Researcher: A leucine ringed by heavy-chain side chains marks this site on the anti-sigma factor antagonist from Eubacteriales. The binder is an antibody Fv, numbered sequentially along each chain.

Target: MLELQTIVKGTDRMIELIGELDIATVDKFKTSVEEARQGATALILNMEKLSFVDSTGVGGLLNVIKSLKNDNIDVKIRNLSAEVYEVFDLLGLPMLLGREVFEQRE

Starting design: VH: QVQLQESGPGLVKPSQTLSLSCTVSGGSIIGNITVWSWIRQYPGKGLEWIGYITQFGVTKYNPSLKSRITISQHTSENQFSLKLNSVTVADTAVYYCARLIIIDRRGRYDQIWGQGTMVTVSS VL: QSVLTQPPSASGSPGQSVTISCTGTSSDIGDSTKVSWYQHHPGKAPKLIISENSYRQSGVPDRFSGSKSGNTASLTVSGLQAEDEAEYYCSSNPLKGNLVFGGGTKLTVL

Backbone model:
Amino acid sequence: MLELQTIVKGTDRMIELIGELDIATVDKFKTSVEEARQGATALILNMEKLSFVDSTGVGGLLNVIKSLKNDNIDVKIRNLSAEVYEVFDLLGLPMLLGREVFEQRE
Amino acid sequence: QVQLQESGPGLVKPSQTLSLSCTVSGGSIIGNITVWSWIRQYPGKGLEWIGYITQFGVTKYNPSLKSRITISQHTSENQFSLKLNSVTVADTAVYYCARLIIIDRRGRYDQIWGQGTMVTVSS
Amino acid sequence: QSVLTQPPSASGSPGQSVTISCTGTSSDIGDSTKVSWYQHHPGKAPKLIISENSYRQSGVPDRFSGSKSGNTASLTVSGLQAEDEAEYYCSSNPLKGNLVFGGGTKLTVL
């Protein structure tokens, strides 16, 4: 189960991810990003309430962030839980995505 | 029932490259967050982690060995491999492969090891 | 590089309890670090038995328990049985990369 809420402020977007990013929810996530990126210069993925990711979810996230960067949209990941951050670190996501993508890990 | 099996030469000469592969059978490596690792055990001594590769191709290596290690995945064959360059007698060990998977929302993990394969480095 | 220190041997009679310690620095096994335990019978694959300090893996008898306090993790085997004779290794958190192992403890059942 994944709930997504988008907050729009001018050309800035914040998407709140609530629940799980996995094979069952990754398409919903991709759709929300596609809608939110229209007219955006910056997009924040707020992961404070993201509780779980699987391999498909991570793959979708990688593709989405690559696409946003290719369109010169400034993308940030904010407020990762310790549990999800440990998985991201295990998988080397800061290296794959660039450490500048990751904000506030407290 | 998932099984891992190491394969490769049992004897390698000093200065050569040690090449091992690990075949995963009885289970899929798709779906779960998965990390494939190599670990070795020296004769009469403890275990030493060599490194791992993730399903996204990211590798992490033991700093003491990193200049000599290459770990690669061969997903279509359910295999991953280790190359260790410029071996010496000190690299004589039992080499194990292992698979770690993340099994639940709390980040709990399970890990399964192969039976190990003995590699001797000798003239 | 940091080393996890285990006693090289431990022993007990059937039915007794034995505790194996694993001591390291605060960076290796301090308050925020998770410790794992492995059982290795000669000639077989090593087996993860305890993860995250105290979480018993599926299929592991409940007489195996783990704990951690400060810079010391402990594996306790209660109700000791002959099949518990094996080598036991602690390790740092495998999820953190740069995994380190203890030197191993040979448990003998008298």
């Amino acid at each position: 189960m994944l709930e997504l809420q988008t907050i729009v402020k001018g050309t800035d977007r914040m998407i709140e991810l609530i629940g799980e990013l996995d094979i069952a929810t990754v398409d919903k996530f991709k759709t929300s990003v596609e809608e939110a990126r229209q007219g955006a210069t910056a997009l924040i993925l707020n992961m404070e309430k993201l509780s779980f990711v699987d391999s498909t979810g991570v793959g979708g996230l990688l593709n989405v962030i690559k696409s946003l960067k290719n369109d010169n949209i400034d993308v940030k990941i904010r407020n990762l839980s310790a549990e999800v951050y440990e998985v991201f670190d295990l998988l080397g996501l800061p290296m794959l995505l660039g450490r500048e993508v990751f904000e506030q890990r407290e | 029932q998932v099984q891992l099996q190491e394969s490769g030469p049992g004897l390698v000469k000093p200065s050569q490259t040690l090449s091992l592969s690990c075949t995963v059978s009885g289970g899929s490596i798709i779906g779960n967050i998965t990390v494939w690792s190599w670990i070795r055990q020296y004769p009469g001594k403890g275990l030493e982690w060599i490194g791992y590769i993730t399903q996204f191709g990211v590798t992490k290596y033991n700093p003491s060995l990193k200049s000599r290690i290459t770990i690669s995945q061969h997903t279509s064959e359910n295999q991953f491999s280790l190359k260790l360059n410029s071996v010496t007698v000190a690299d004589t060990a039992v080499y194990y492969c292992a698979r770690l998977i993340i099994i639940d929302r709390r980040g709990r993990y399970d890990q399964i090891w192969g039976q190990g394969t003995m590699v001797t480095v000798s003239s | 590089q940091s080393v996890l220190t285990q006693p090289p041997s431990a022993s007990g009679s059937p039915g007794q309890s034995v505790t194996i310690s694993c001591t390291g620095t605060s960076s290796d096994i301090g308050d925020s670090t998770k410790v794992s335990w492995y059982q290795h019978h000669p000639g077989k694959a090593p087996k993860l038995i305890i993860s995250e300090n105290s979480y018993r893996q599926s299929g592991v008898p409940d007489r195996f328990s783990g704990s951690k306090s400060g810079n010391t993790a402990s594996l306790t085997v209660s109700g000791l049985q002959a099949e518990d004779e094996a080598e036991y290794y602690c390790s740092s958190n495998p999820l953190k990369g740069n995994l380190v192992f203890g030197g191993g403890t040979k448990l003998t059942v008298l």

How do they meet?

Modeller: That leucine is target L91, surrounded by heavy I33, T54, F56 and V58. Its neighbour, target L90, lies against heavy V35, heavy Y52 and light L95. The backbone of heavy G31 hydrogen-bonds to target S55, and heavy R105 forms a salt bridge with target E20. These structures, and every verdict on whether binding rises, falls or holds, come from computation rather than measurement.

Researcher: What happens with heavy Q55D/V58I in CDR-H2?

Modeller: Predicted affinity decreases sharply. The aspartate still grazes target S55 but loses glutamine's faint contact with L91. The larger isoleucine keeps target L91 and L96 while exchanging M95 for G92. Such small changes do not explain so large a loss.

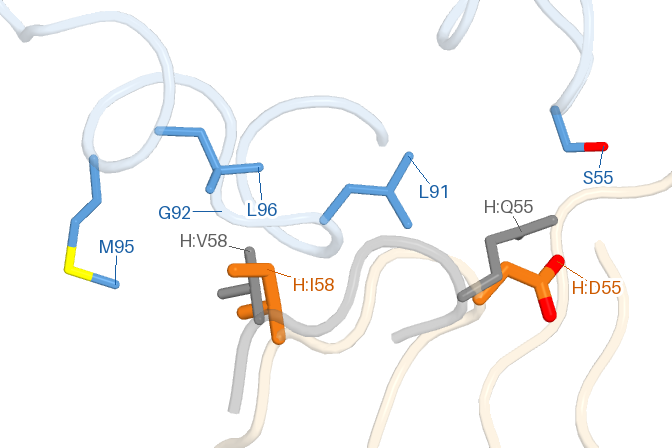
Heavy Q55D/V58I near target S55, L91, G92, M95 and L96, with old side chains gray, new ones orange and target residues blue. Here and below, any dashes link polar atoms that lie close in one sampled model; some don't hold up in repeat predictions, and the text doesn't count them.

Researcher: And heavy G31S/I102F?

Modeller: That candidate is predicted to bind more weakly. Serine keeps glycine's backbone bonds to target S55 and adds a hydrogen bond to D54. Phenylalanine rests against target V87 and L90, where isoleucine only brushed L90. Light N93 loses its bond to target E86, but the contacts, mostly gains, offer no clear explanation.

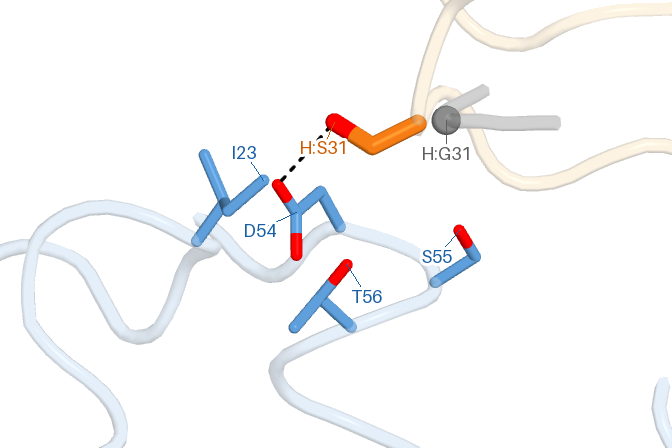
Heavy G31S beside target I23, D54, S55 and T56.

Researcher: What about the leucines of heavy Y52L/T54L?

Modeller: Predicted affinity decreases greatly. Heavy Y52 lies against target L90 and hydrogen-bonds to its backbone, whereas leucine makes no lasting contact. Heavy position 54 touches target L91 either way. Losing the ring may matter, as may crowding from the bulkier replacement for threonine.

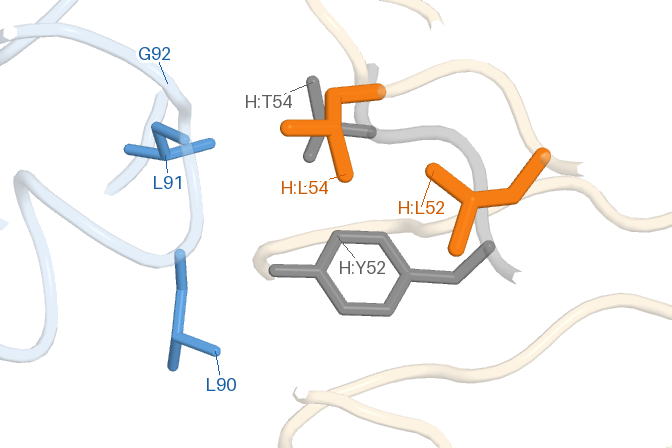
Heavy Y52L/T54L with target L90, L91 and G92.

Researcher: How does heavy G31A/K60D/I102V fare?

Modeller: It is predicted to bind more weakly, and the pose shifts. Alanine loses the backbone bonds to target S55, while valine merely skims L91 in place of L90. Aspartate loses lysine's hydrogen bond to the backbone of target D89, and its negative charge plausibly suits that acidic neighbourhood poorly.

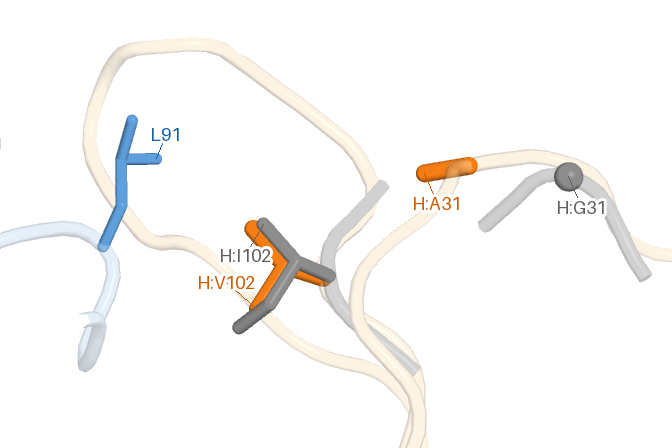
Heavy G31A/I102V near target L91, with the old binder laid onto the new pose.

Researcher: Suppose heavy R105A comes with light L95V.

Modeller: Predicted affinity decreases. Alanine still touches target F52 but cannot form arginine's salt bridge with E20. The shorter valine scarcely reaches target L90, where leucine covered both E86 and L90, and light N93 loses its bond to target E86. Either shortening could be responsible.

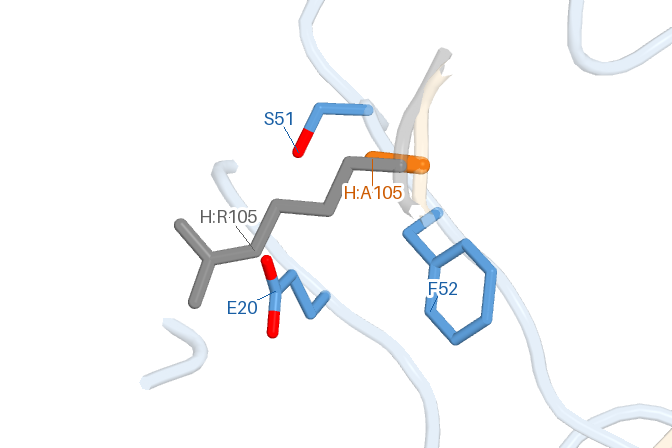
Heavy R105A beside target E20, S51 and F52.

Researcher: What does heavy N32Y/Y52H do?

Modeller: Predicted affinity is essentially unchanged, so the starting design remains the incumbent. Heavy position 32 only grazes target S55 before and after. Histidine gives up tyrosine's hydrogen bond and most of its contact with target L90. That suggests the bond is dispensable, at least when a ring remains.

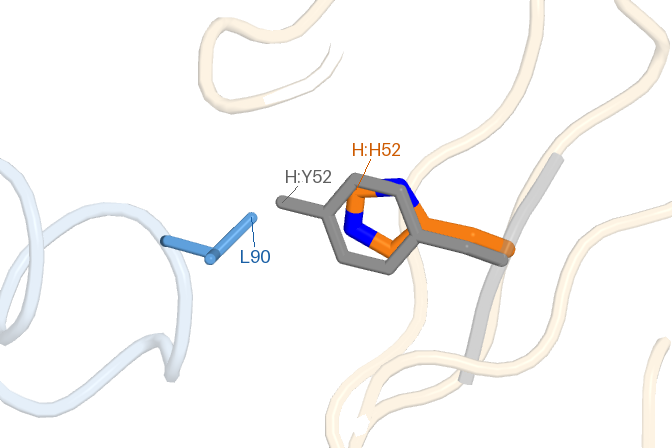
Heavy Y52H next to target L90.

Researcher: And heavy Y52D/F56N/D104Y?

Modeller: This candidate is predicted to bind far more weakly. No reliable pose emerges, so its contacts are unknown. In the incumbent, heavy F56 spreads across target S55, V58, G59, L62 and L91, heavy Y52 holds target L90, and heavy D104 just brushes target F52. Exchanging both rings for small polar groups probably sacrifices hydrophobic packing.

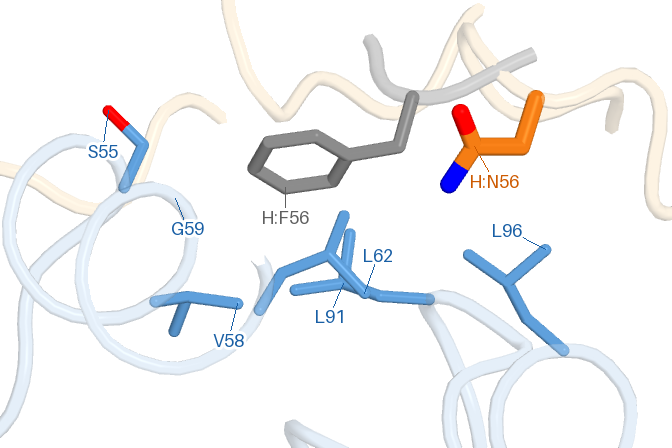
Heavy F56N with target S55, V58, G59, L62, L91 and L96.

Researcher: What follows from heavy I33H/R105L?

Modeller: A large decrease in predicted affinity. Histidine leaves isoleucine's place against target D54, S55, V87 and L91 for F52 and V53, bonding to the V53 backbone. Leucine spreads over target S51, F52, V84 and V87 but forfeits the E20 salt bridge. Heavy G31 also loses its bonds to target S55, and the new packing apparently cannot compensate.

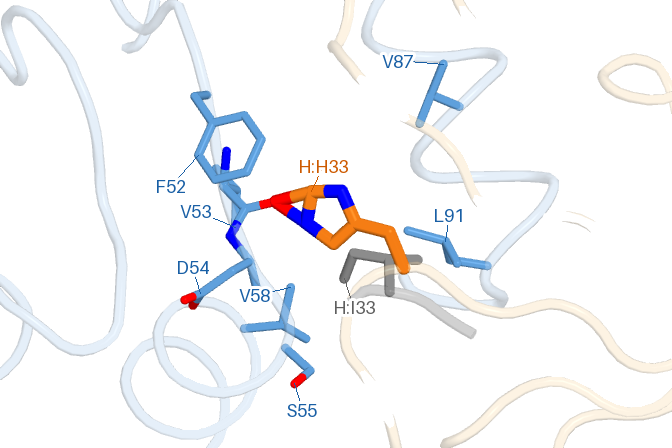
Heavy I33H among target F52, V53, D54, S55, V87 and L91.

Researcher: What about that histidine within heavy G31L/I33H?

Modeller: The candidate is predicted to bind much more weakly. Here histidine keeps isoleucine's neighbours, adds target V58 and bonds to the backbone of target V53. Leucine, however, only skims target D54 and S55, losing glycine's backbone bonds. Both histidine candidates lose those bonds, though burying a polar ring may carry its own cost.

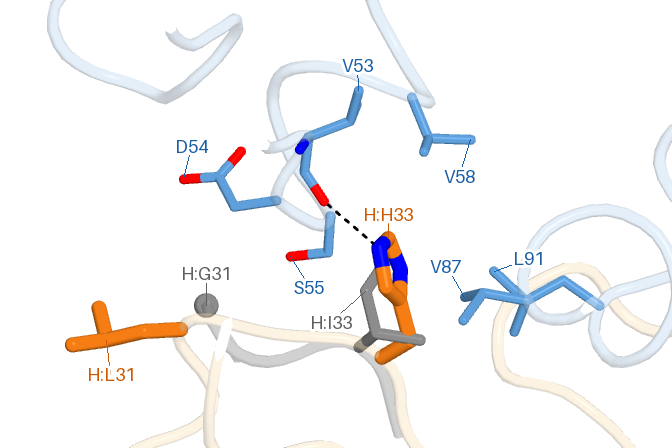
Heavy G31L/I33H near target V53, D54, S55, V58, V87 and L91.

Researcher: How about heavy I33T/F56L with light L95R?

Modeller: Predicted affinity decreases steeply. Threonine retains only target L91, and leucine touches target L91 and L96 while abandoning the helix from S55 to L62. Arginine trades packing against target E86 and L90 for a salt bridge with E86. Heavy G31 and Y52 lose their hydrogen bonds as others form nearby. The new polar contacts seem a poor substitute for the lost packing.

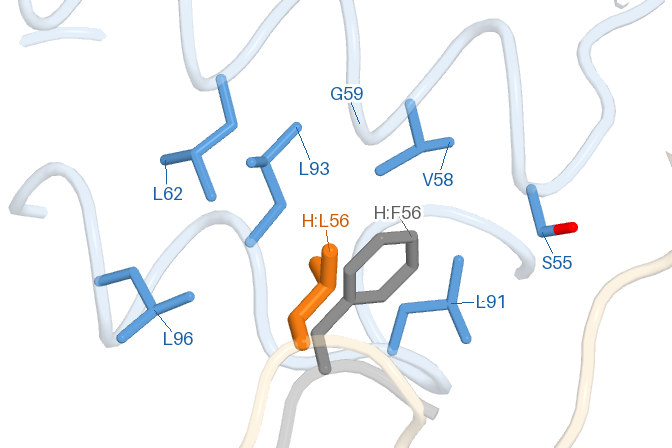
Heavy F56L with target S55, V58, G59, L62, L91 and L96.

Researcher: And heavy N32R/V35T with light D31R?

Modeller: Predicted affinity increases, and this becomes the incumbent. Heavy R32 still only grazes target S55, heavy T35 meets target L90 as valine did, and light position 31 still has no lasting contact. Elsewhere, heavy K60 gains a salt bridge with target D89, while light N93 and L95 lose target E86. Added positive charge may suit this acidic site, but the contacts single out no replacement.

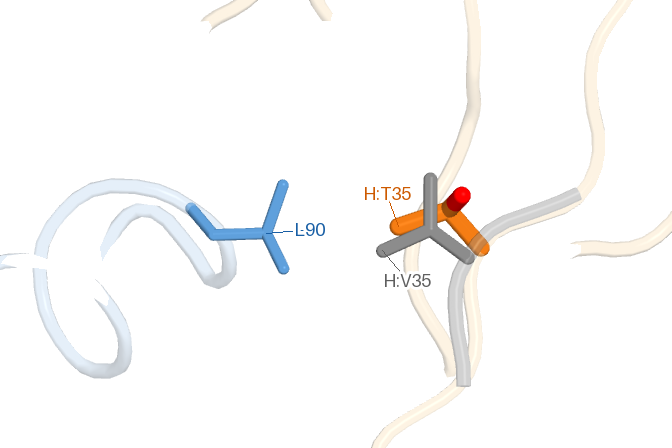
Heavy V35T beside target L90.

Researcher: On that incumbent, what does heavy T34Y/G107F do?

Modeller: It is predicted to bind far more weakly, with no dependable pose. Beforehand, heavy T34 hardly touches target L91 and heavy G107 has no stable contact. Both replacements add large rings that might disturb the loops, but their effects cannot be separated here.

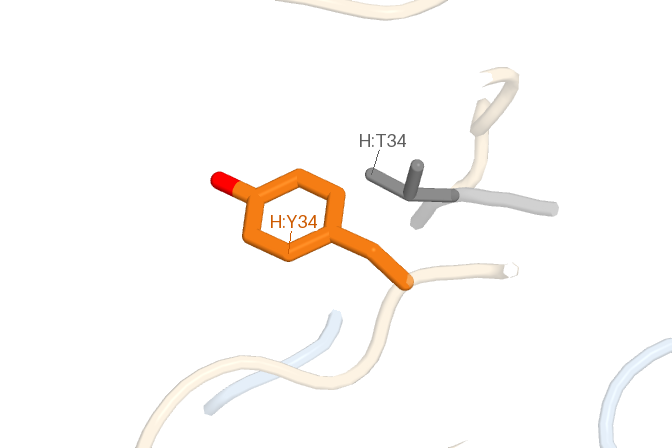
Heavy T34Y, with no target residue near enough to be drawn.

Researcher: What about heavy F56E/I102F?

Modeller: Predicted affinity decreases sharply. Glutamate touches target L62 and L96 but loses the ring's contacts with target V58, G59 and L91. The new phenylalanine firms up a faint contact with target V87, while heavy G31 loses a bond to target S55. A carboxylate probably fits that hydrophobic patch badly, since burial strips away its water.

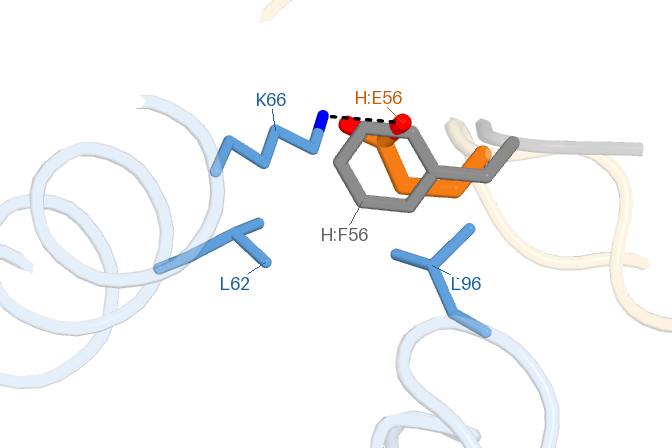
Heavy F56E near target L62, K66 and L96, with the old binder laid onto the new pose.

Researcher: How does heavy I101T/G107F in CDR-H3 fare?

Modeller: It is predicted to bind more tightly and takes over as incumbent. Where glycine had no steady contact, phenylalanine covers target F52, E83, V84 and V87. Heavy position 101 still has no lasting contact. Heavy R105 gains a salt bridge with target D22, heavy I33 reaches target V53, and light N93 regains its bond to target E86. Covering this largely hydrophobic patch is the likeliest cause, although threonine may help shape the loop. The same phenylalanine accompanies a large loss alongside heavy T34Y, so context evidently matters.

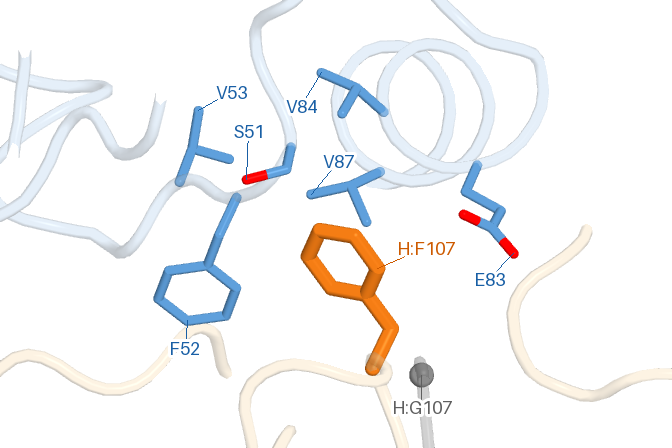
Heavy G107F with target S51, F52, V53, E83, V84 and V87.

Researcher: And heavy T35R/T54E with light L95P?

Modeller: Predicted affinity decreases greatly, and the binder adopts a different pose. The old side chains rest against target L90, L91 and E86, respectively. Now the glutamate pairs with the target's own R105, the new arginine sits near that same positive charge, and proline touches target E106. Charges beside the target's leucine pair plausibly disfavor the original pose.

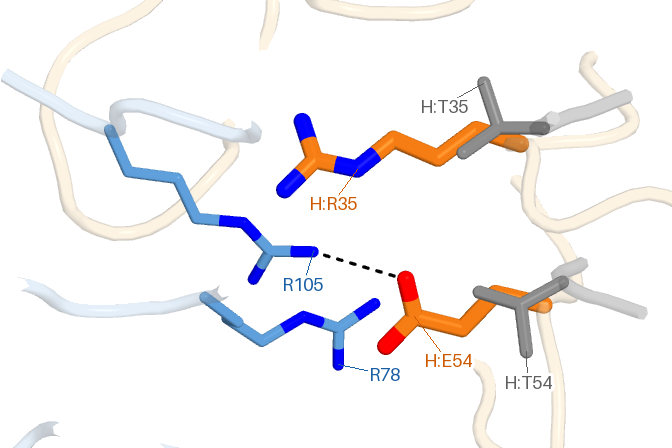
Heavy T35R/T54E near target R78 and R105, with the old binder laid onto the new pose.

Researcher: What comes of heavy T35S/F107T?

Modeller: That candidate is predicted to bind more weakly. Serine, lacking threonine's methyl group, scarcely reaches target L90. Heavy T107 keeps target E83 and hydrogen-bonds to E86, but uncovers target F52, V84 and V87. Heavy R105 also loses its bridge to target D22. This fits a useful role for the ring, though serine may share the blame.

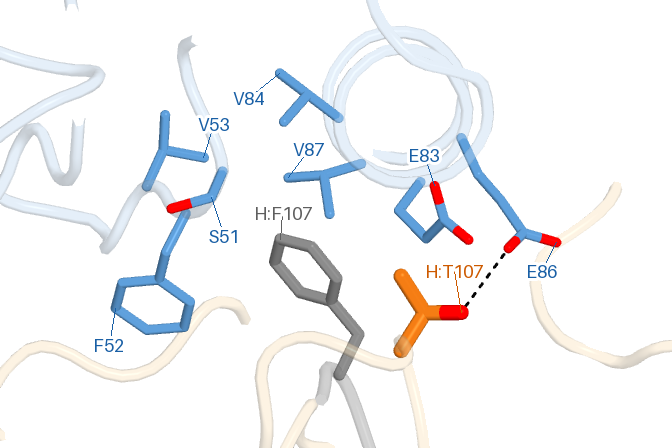
Heavy F107T beside target F52, E83, V84, E86 and V87.

Researcher: What about heavy G31D/F56L with light K34N?

Modeller: Predicted affinity decreases. Aspartate keeps the backbone bonds to target S55 but brings a like charge close to D54. Leucine touches only target L96, giving up target V58, G59, L62 and L91. Light position 34 has no lasting contact either way, and heavy R105 loses its bridge to target D22. Repulsion and lost packing may both contribute.

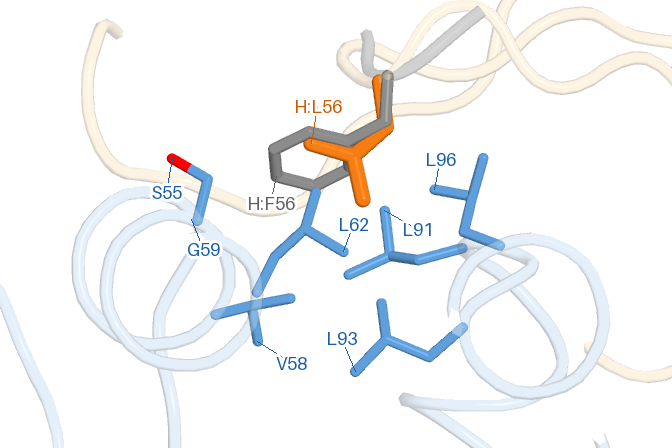
Heavy F56L among target V58, G59, L62, L91, L93 and L96.

Researcher: Which design is best overall?

Modeller: The incumbent carrying heavy N32R/V35T/I101T/G107F and light D31R. It is predicted to bind far more tightly than the start, and its interface is modelled with confidence.

Final design: VH: QVQLQESGPGLVKPSQTLSLSCTVSGGSIIGRITTWSWIRQYPGKGLEWIGYITQFGVTKYNPSLKSRITISQHTSENQFSLKLNSVTVADTAVYYCARLTIIDRRFRYDQIWGQGTMVTVSS VL: QSVLTQPPSASGSPGQSVTISCTGTSSDIGRSTKVSWYQHHPGKAPKLIISENSYRQSGVPDRFSGSKSGNTASLTVSGLQAEDEAEYYCSSNPLKGNLVFGGGTKLTVL

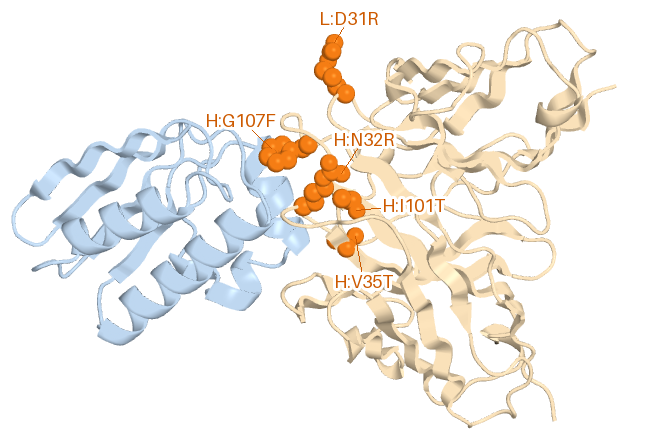
The whole final complex, with the target pale blue, the binder pale orange and side chains that differ from the start as orange spheres.

Researcher: So what does this target want from a binder?

Modeller: Every candidate combines replacements, so individual preferences are inferences. The predictions favor hydrophobic cover: heavy F56 over target V58, G59, L62 and L91, heavy I33 against target V53 and L91, and heavy F107 over target F52, V84 and V87. Around target L90 and L91, they favor compact, uncharged side chains at heavy 35 and 54, with a ring at heavy 52.

For polar contacts, they favor glycine at heavy 31, bonding through its backbone to target S55, and positive charges facing the acidic rim: heavy R105 at target E20 and D22, heavy K60 at target D89, and light K96 at target E86.

They disfavor candidates that shrink either phenylalanine, make heavy 33 polar, put charges against the target's leucines or bring acids near its aspartates. Extra hydrogen bonds do not appear to repay lost hydrophobic packing.